Interface mutations in a minibinder against a Pediococcus JAB domain-containing protein

Target, a JAB domain-containing protein from Pediococcus (possibly one domain of it): MLGSAQIGNLMVARFQKNPREHLVLLCLDTKNQIKQERVIFKGGLNSAEVHPREIMAEVLRYSSNGFILVHNYPSGNVEPSMNDVAFTRKMKKIGDLMGIRLIDHLIVGDQTYWSAAENRVLNDC

Starting binder, 90 residues: DELLREAMLEIVDIIDENLDAKSKKRSGGSQAAREFDRRFERLEKALESARRESKRPAARDLAEDVLRSVRRARAENRRRGSSSSSSFFR

Co-folded model of the target and the binder:
Amino acid sequence: MLGSAQIGNLMVARFQKNPREHLVLLCLDTKNQIKQERVIFKGGLNSAEVHPREIMAEVLRYSSNGFILVHNYPSGNVEPSMNDVAFTRKMKKIGDLMGIRLIDHLIVGDQTYWSAAENRVLNDC
Amino acid sequence: DELLREAMLEIVDIIDENLDAKSKKRSGGSQAAREFDRRFERLEKALESARRESKRPAARDLAEDVLRSVRRARAENRRRGSSSSSSFFR
Repeated sequence: MLGSAQIGNLMVARFQKNPREHLVLLCLDTKNQIKQERVIFKGGLNSAEVHPREIMAEVLRYSSNGFILVHNYPSGNVEPSMNDVAFTRKMKKIGDLMGIRLIDHLIVGDQTYWSAAENRVLNDC
Repeated sequence: DELLREAMLEIVDIIDENLDAKSKKRSGGSQAAREFDRRFERLEKALESARRESKRPAARDLAEDVLRSVRRARAENRRRGSSSSSSFFR
């Protein structure tokens, strides 16, 4: 069973010193284990340029029960922009409607990560 | 199966465009709103067809659940945003 800290630190190590921005989709099974990992290559793009259709096409392809989005930012700055937060909330709404929930959106830098779940972006309470 | 997949991806597009409406309202105006409604209507028909005709019971169940969720979200969106009629004072 993976929490945001475990996945975040794993992805920090994975993208450490990587000079290129990546968007990674983690497709989850019914027990919230990683079933499939897909790199959605978007070098030089920001989250506002990633079409939700492309993400959900992969989510549906693997019959996912939930998903996690991971961005690595080569600058090392993991603070989300307003566009990052808006993108996260959009993907949450899409997932909720489709019954395939966005579990978290992680932004990873060189040594740290930011988690939408930890920062209550996915929770309005 | 392929019909359900395309219907669900169209749902994604509709939600994406609906959520962007509050920050990007330049193209189309009332024409875009009418086209949005027609896409939604076609989508409901595609989901109903997928529910009825899919060869896999799990896909039929998913189509029914998604159809129910779409109808509920549309009803809630209309209540919060007032009527989608063009009679709004701008």

The site is a largely helical surface of the target, where nonpolar P52, M56, A57, L60, I94, L97 and M98 are bordered by basic R53, K90 and K93. Binder helix 1 lies across it, presenting M8, L9, V12, I15 and L19, while its E6 and D13 form salt bridges with target R53, and its D16 and D20 with target K90. From binder helix 3, V70 reaches target L97.

All structures, and all effects judged from their interfaces, are computational predictions rather than measurements. Mutations are always in the binder, and each variant is built on and compared with the template, the best design up to that point.

1. The combination L9P, V12A, D13E and I15A is predicted to weaken binding. The model cannot place this variant reliably, so its contacts are unknown. In the template, binder L9, V12 and I15 cover the target's nonpolar surface from M56 and L60 to I94 and L97, and D13 pairs with target R53. Alanines would cover less, and proline may distort helix 1, but no single mutation can be blamed. The template is unchanged.

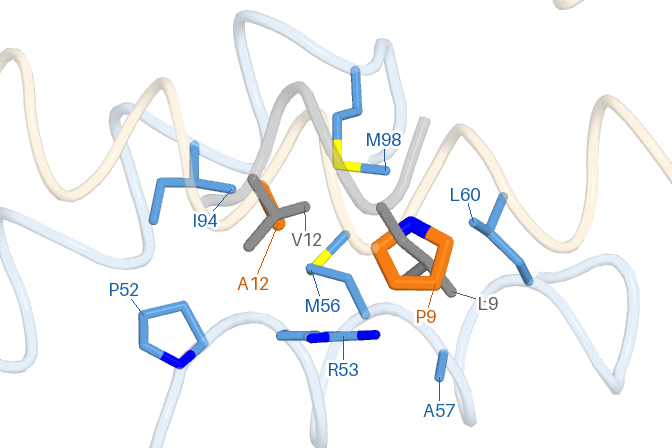
V12A and L9P beside target P52, R53, M56, A57, L60, I94 and M98, with old side chains in gray, new ones in orange and target residues in blue. The close-ups each come from a single predicted structure, whose polar contacts are dashed; the text goes by what most predictions agree on, which may be fewer bonds.

2. With R5K, M8K, V12P and V70A, the binder is less likely to bind, by the model. Again no dependable pose emerges. Binder R5 only grazes the target, but M8 rests on target L60 and M98, V12 sits among P52, R53, M56, I94 and M98, and V70 meets L97. A charge beside nonpolar residues, a proline within the helix and a shortened side chain are all plausible costs. None is retained.

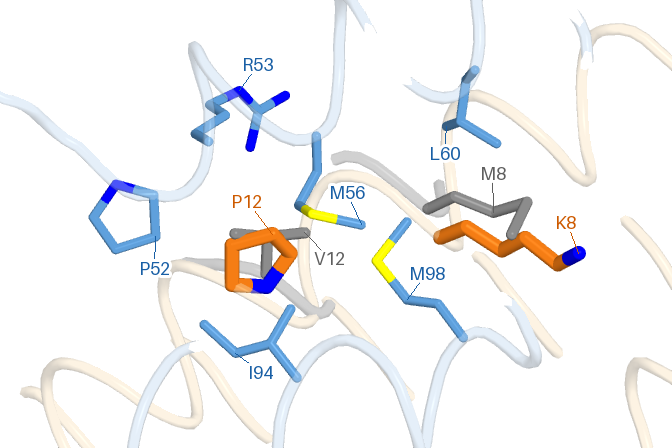
V12P and M8K with target P52, R53, M56, L60, I94 and M98.

3. D16E is predicted to strengthen binding. Like the aspartate, the glutamate touches target P52 and forms a salt bridge with K90, though it lies less closely against that lysine. Elsewhere, binder V66 gains contact with target M98, and binder D20 loses its bridge to K90. The extra methylene may let the charges pair while the helices settle more comfortably. D16E enters the template.

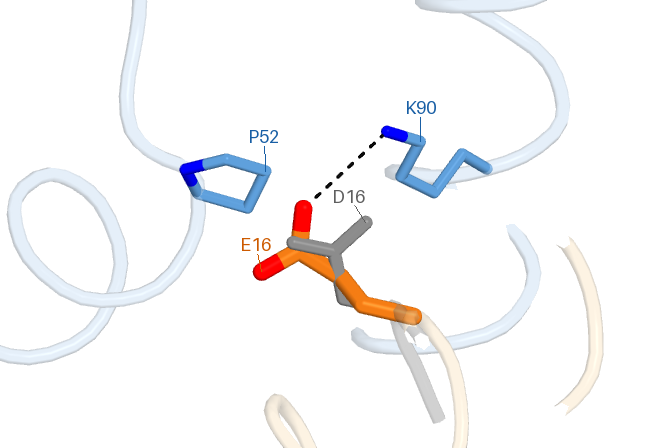
D16E with target P52 and K90.

4. I15V also strengthens predicted binding. The isoleucine touches target I94 and L97, whereas the valine keeps only I94. Binder S69 gains a hydrogen bond to the backbone of target L97, and a backbone hydrogen bond between binder L9 and target R53 disappears. One reading is that a smaller side chain, still nonpolar, lets helix 3 approach L97. The valine is carried forward.

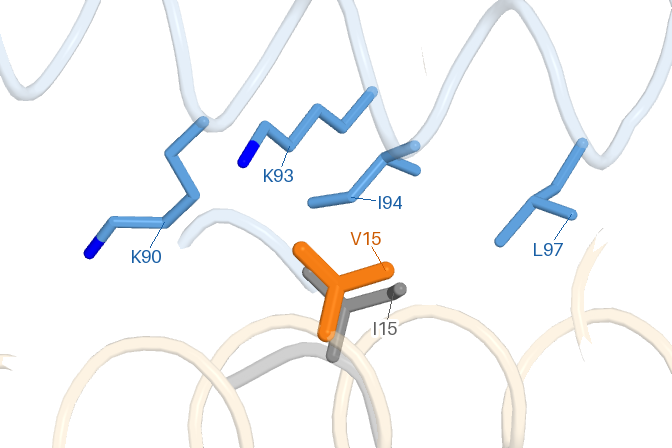
I15V with target K90, K93, I94 and L97.

5. Together, R5E, L9V, E10K and V66L make the binder much less likely to bind, by the model. The variant has no well-defined position on the target. Of the replaced residues, only L9 is substantially engaged, with target R53, M56, A57 and L60. E10K puts a positive charge near target R53, and V66L adds bulk near target L97 and M98. Either could contribute, but their effects are not separated, and the set is dropped.

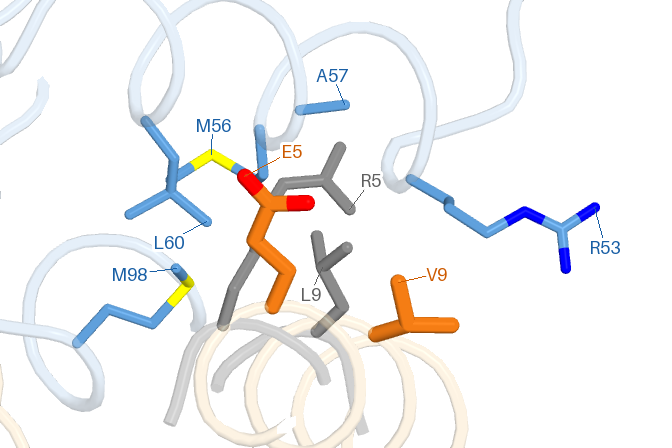
L9V and R5E with target R53, M56, A57, L60 and M98.

6. D13T leaves predicted binding about the same. The aspartate's salt bridge with target R53 is lost, and the threonine makes no lasting contact in its place. This bridge therefore seems dispensable, perhaps because water competes well for exposed charges. The template keeps D13.

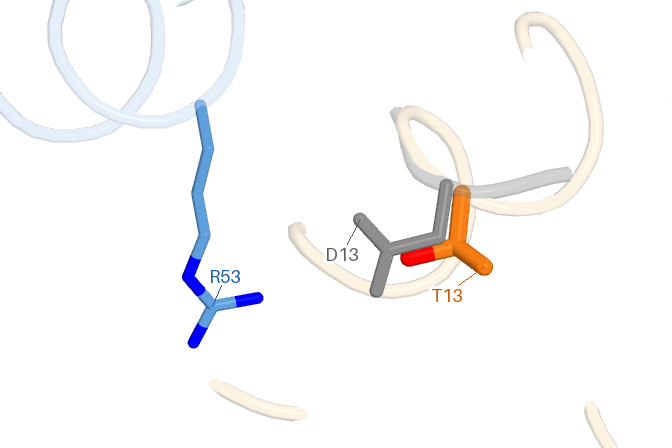
D13T with target R53.

7. L9K makes little difference to predicted binding. The leucine touches target R53, M56, A57 and L60, and the lysine only R53. Binder M8 takes up contact with target M56 and A57, and binder L62 reaches target I100, while binder V12 loses M56 and S69 loses its hydrogen bond to L97. Neighbors apparently make up for the leucine, which stays in the template.

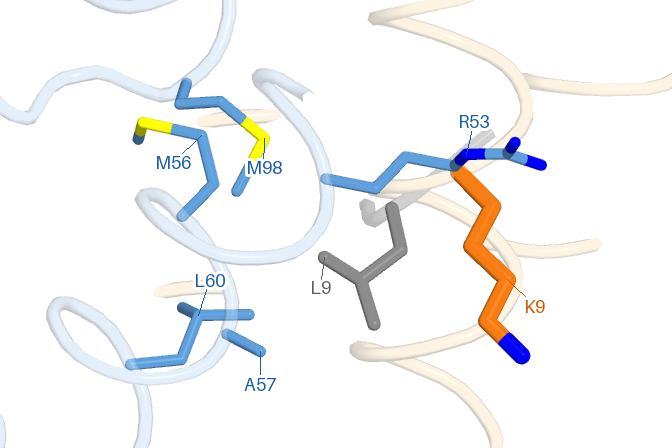
L9K with target R53, M56, A57, L60 and M98.

8. I11R is predicted to weaken binding sharply. The isoleucine lies against target L97 and M98, and with arginine there the model finds no convincing complex. Because the mutation stands alone, the loss belongs to this position. A long, charged side chain probably cannot be accommodated against these nonpolar residues, so I11 is kept.

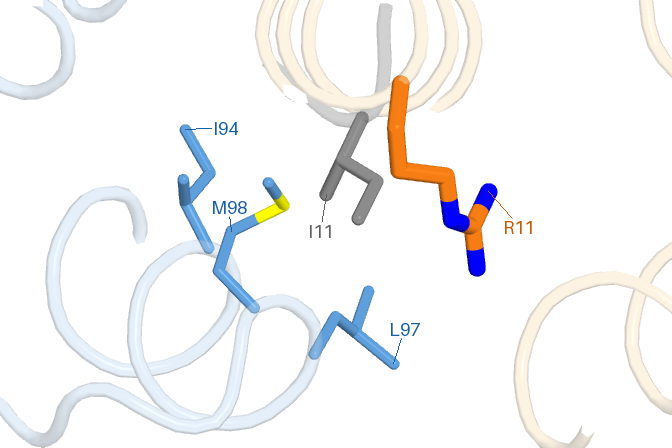
I11R with target I94, L97 and M98.

9. The variant carrying L9H, V12M, V15E and V66R is less likely to bind, by the model. The binder shifts on the target. Its H9 hydrogen-bonds to target R53 but lacks the leucine's contacts with M56, A57 and L60, and M12 trades P52, M56 and I94 for L97 and M98. Binder E15 moves from target I94 to L97, and R66 bonds to the L97 backbone while touching M98 and G99. Binder E16 leaves target P52 and K90 to pair with R53, and I11 loses M98. The new polar contacts seem not to repay the lost nonpolar cover, and the template stands.

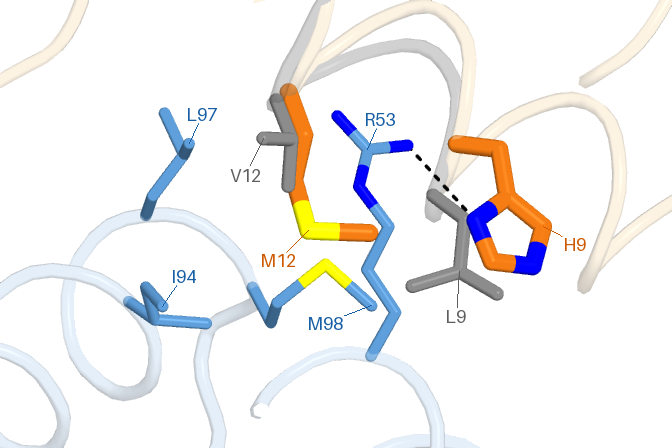
V12M and L9H with target R53, I94, L97 and M98, the old binder laid onto the new pose.

10. R5Y, E10Q, I11R and V12F together produce a large drop in predicted binding. No trustworthy pose is obtained. I11R is already damaging alone (variant 8) and may be explanation enough. Phenylalanine could also crowd the space V12 occupies among target P52, R53, M56 and I94, whereas binder R5 and E10 have little contact to lose. All four mutations are discarded.

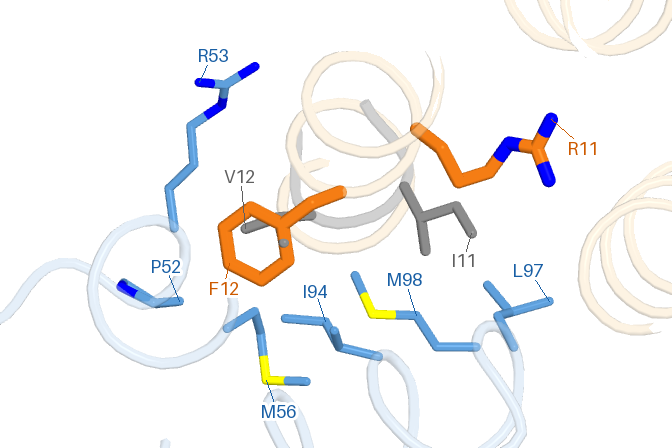
V12F and I11R with target P52, R53, M56, I94, L97 and M98, the variant laid onto the earlier design's pose.

11. With I11V, E16Y, A73S and R90I, binding is predicted to weaken greatly. The placement is too uncertain for new contacts to be read. Tyrosine cannot reproduce the salt bridge from binder E16 to target K90, and valine offers target L97 and M98 less surface than I11 does. The binder's terminal R90, which hydrogen-bonds to the backbone of target D124, is also replaced. The cause remains unresolved, and the template is retained.

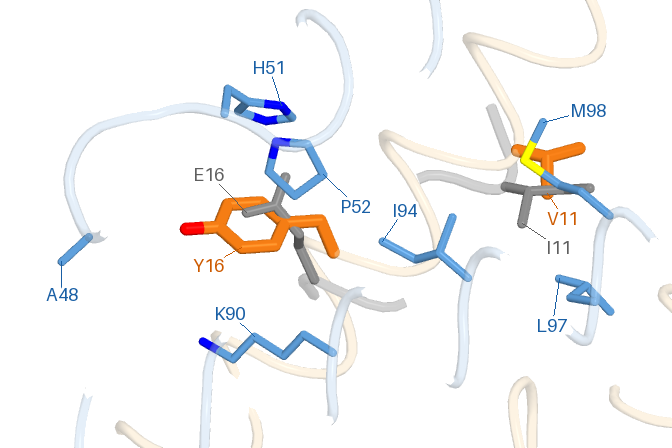
E16Y and I11V with target A48, H51, P52, K90, I94, L97 and M98.

12. D65R makes the binder more likely to bind, by the model. Neither the aspartate nor the arginine holds a steady contact with the target from this position in helix 3, so the contacts do not explain the gain. The arginine joins the template.

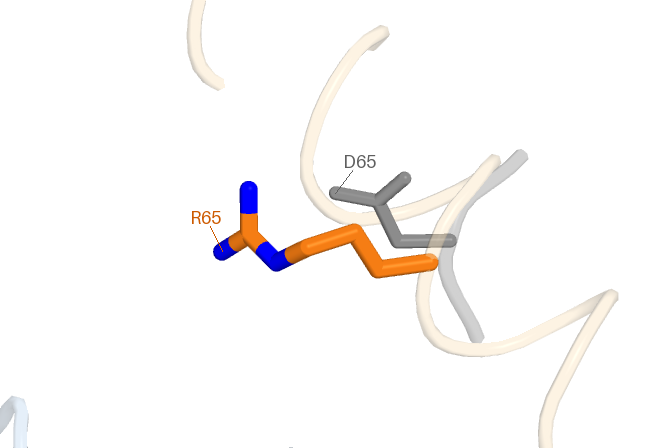
D65R, with no target residue close enough to be drawn.

13. V12I is predicted to weaken binding considerably. The isoleucine keeps the valine's contacts with target P52, R53, M56 and I94 and adds M98. However, binder L9 loses target M56 and A57, and binder E10 loses a salt bridge with R53. In this pose and with these neighbors, the extra carbon may prop part of helix 1 away from the target. The template keeps its valine.

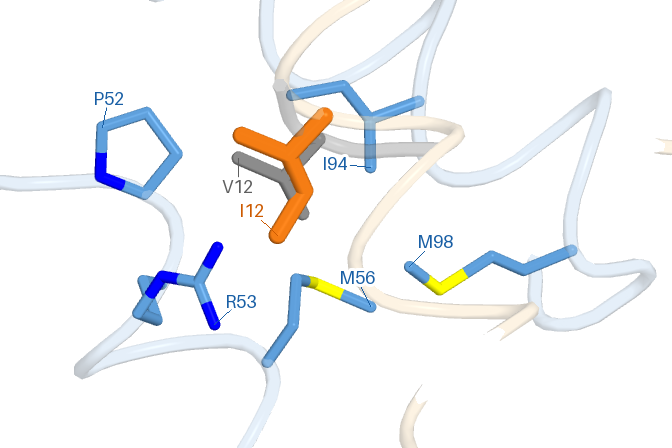
V12I with target P52, R53, M56, I94 and M98.

14. The set L3A, N18A, L19A and S69N is predicted to strengthen binding. Where the serine simply touches target L97, N69 also hydrogen-bonds to the backbone of D96 and L97. An amide suits the exposed carbonyls typical of a helix end, so this is a plausible source of the gain, though it is not tested alone. Positions 3 and 18 have no steady target contact before or after. Binder A19 and E16 loosen their hold on target K90, and binder K22 no longer sits near the like charge of target K93. All four mutations are adopted.

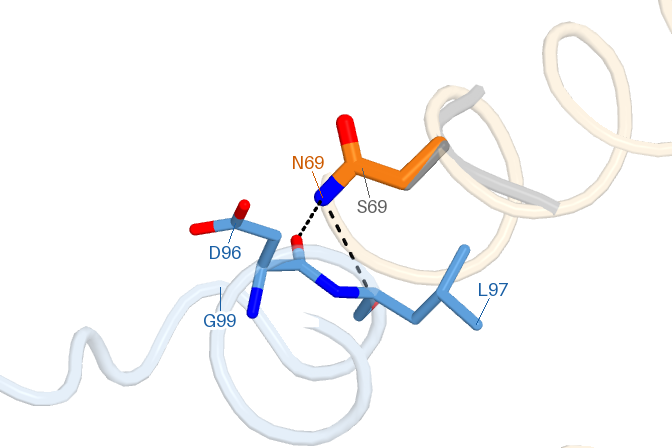
S69N with target D96, L97 and G99.

15. A73S has essentially no effect on predicted binding. The alanine just brushes target L97, and the serine forms a hydrogen bond with target K93. A bond to a flexible surface lysine may do little more than replace one to water. A73 remains.

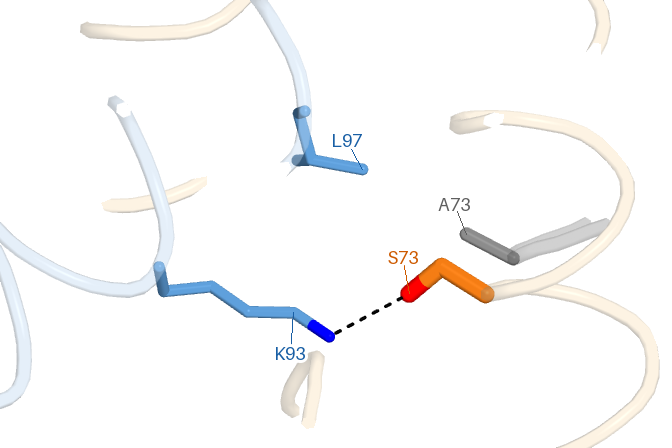
A73S with target K93 and L97.

16. With R5Q, the binder is about as likely to bind as before, by the model. The arginine's contact with target A57 gives way to one between the glutamine and target L60. This peripheral position does not appear to need its charge, and the template is unaltered.

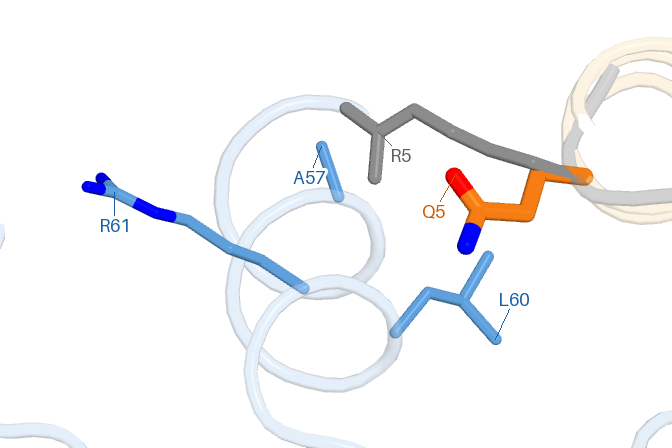
R5Q with target A57, L60 and R61.

17. Combining M8Q, V12I, K22Y and V70F is predicted to strengthen binding. The pose shifts, and binder I12 leaves target P52 and I94, keeping R53 and M56 and reaching A57, L60 and M98. Binder Q8 retains target L60 but gives up M98. Y22 lies against target K93, where the lysine had no steady contact, and F70 rests on target L97, which the valine only skimmed. Binder V15 gains target L97 and M98, and E16 regains close contact with K90, while L9 loses M56 and L60, and I11 loses L97. Since V12I alone is strongly unfavorable (variant 13), the accompanying mutations presumably allow a pose that fits it. The set is kept as a whole.

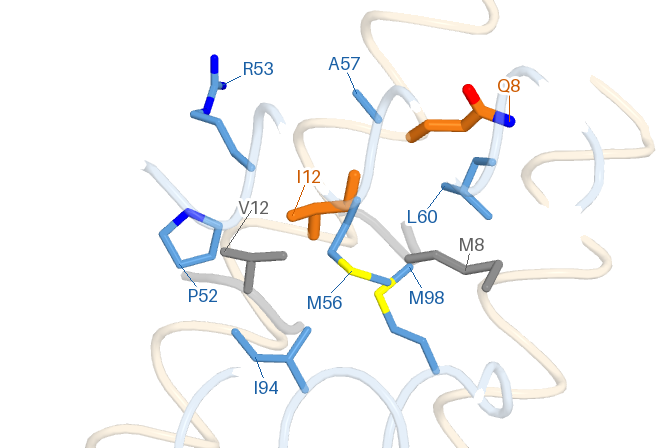
V12I and M8Q with target P52, R53, M56, A57, L60, I94 and M98.

Variant 17 is the best design overall, with a confidently modelled interface and far stronger predicted binding than the starting binder.

Final binder: DEALREAQLEIIDIVEEAADAYSKKRSGGSQAAREFDRRFERLEKALESARRESKRPAARDLAERVLRNFRRARAENRRRGSSSSSSFFR

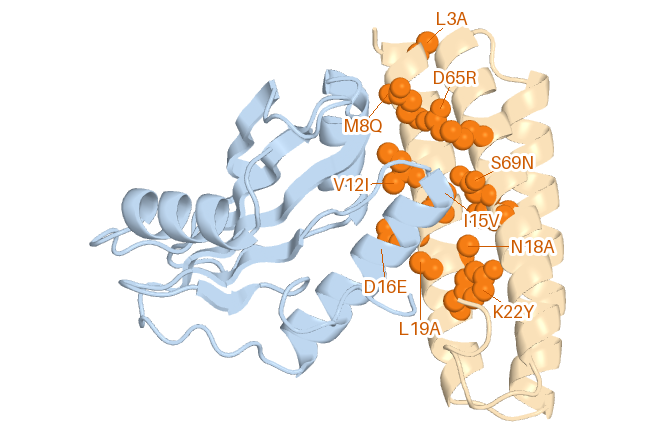
The final complex, with the target in pale blue, the binder in pale orange and side chains that differ from the start as orange spheres.

The predictions favor a binder that covers the target's M56, A57, L60, I94, L97 and M98 with closely fitted nonpolar side chains. Binder positions 12 and 15 carry the center of this patch. Valine is preferred to isoleucine at 15, while at 12 isoleucine is favored only alongside other mutations and a shifted pose. From helix 3, L62, V66 and F70 extend the cover over target L60, M98 and L97.

At the rim, the predictions favor glutamate at binder position 16, paired with target K90, and the best design places N69 and R65 against the target backbone at L97 and M98, and Y22 along target K93. Binder positions 5, 9, 13 and 73 tolerate the single substitutions tried, and neither the bridge from D13 nor an added hydrogen bond to target K93 matters much to the model. The changes to avoid are arginine in place of binder I11, extra bulk at position 12 with no adjustment around it and, less certainly, proline in helix 1 or acidic side chains facing the nonpolar patch.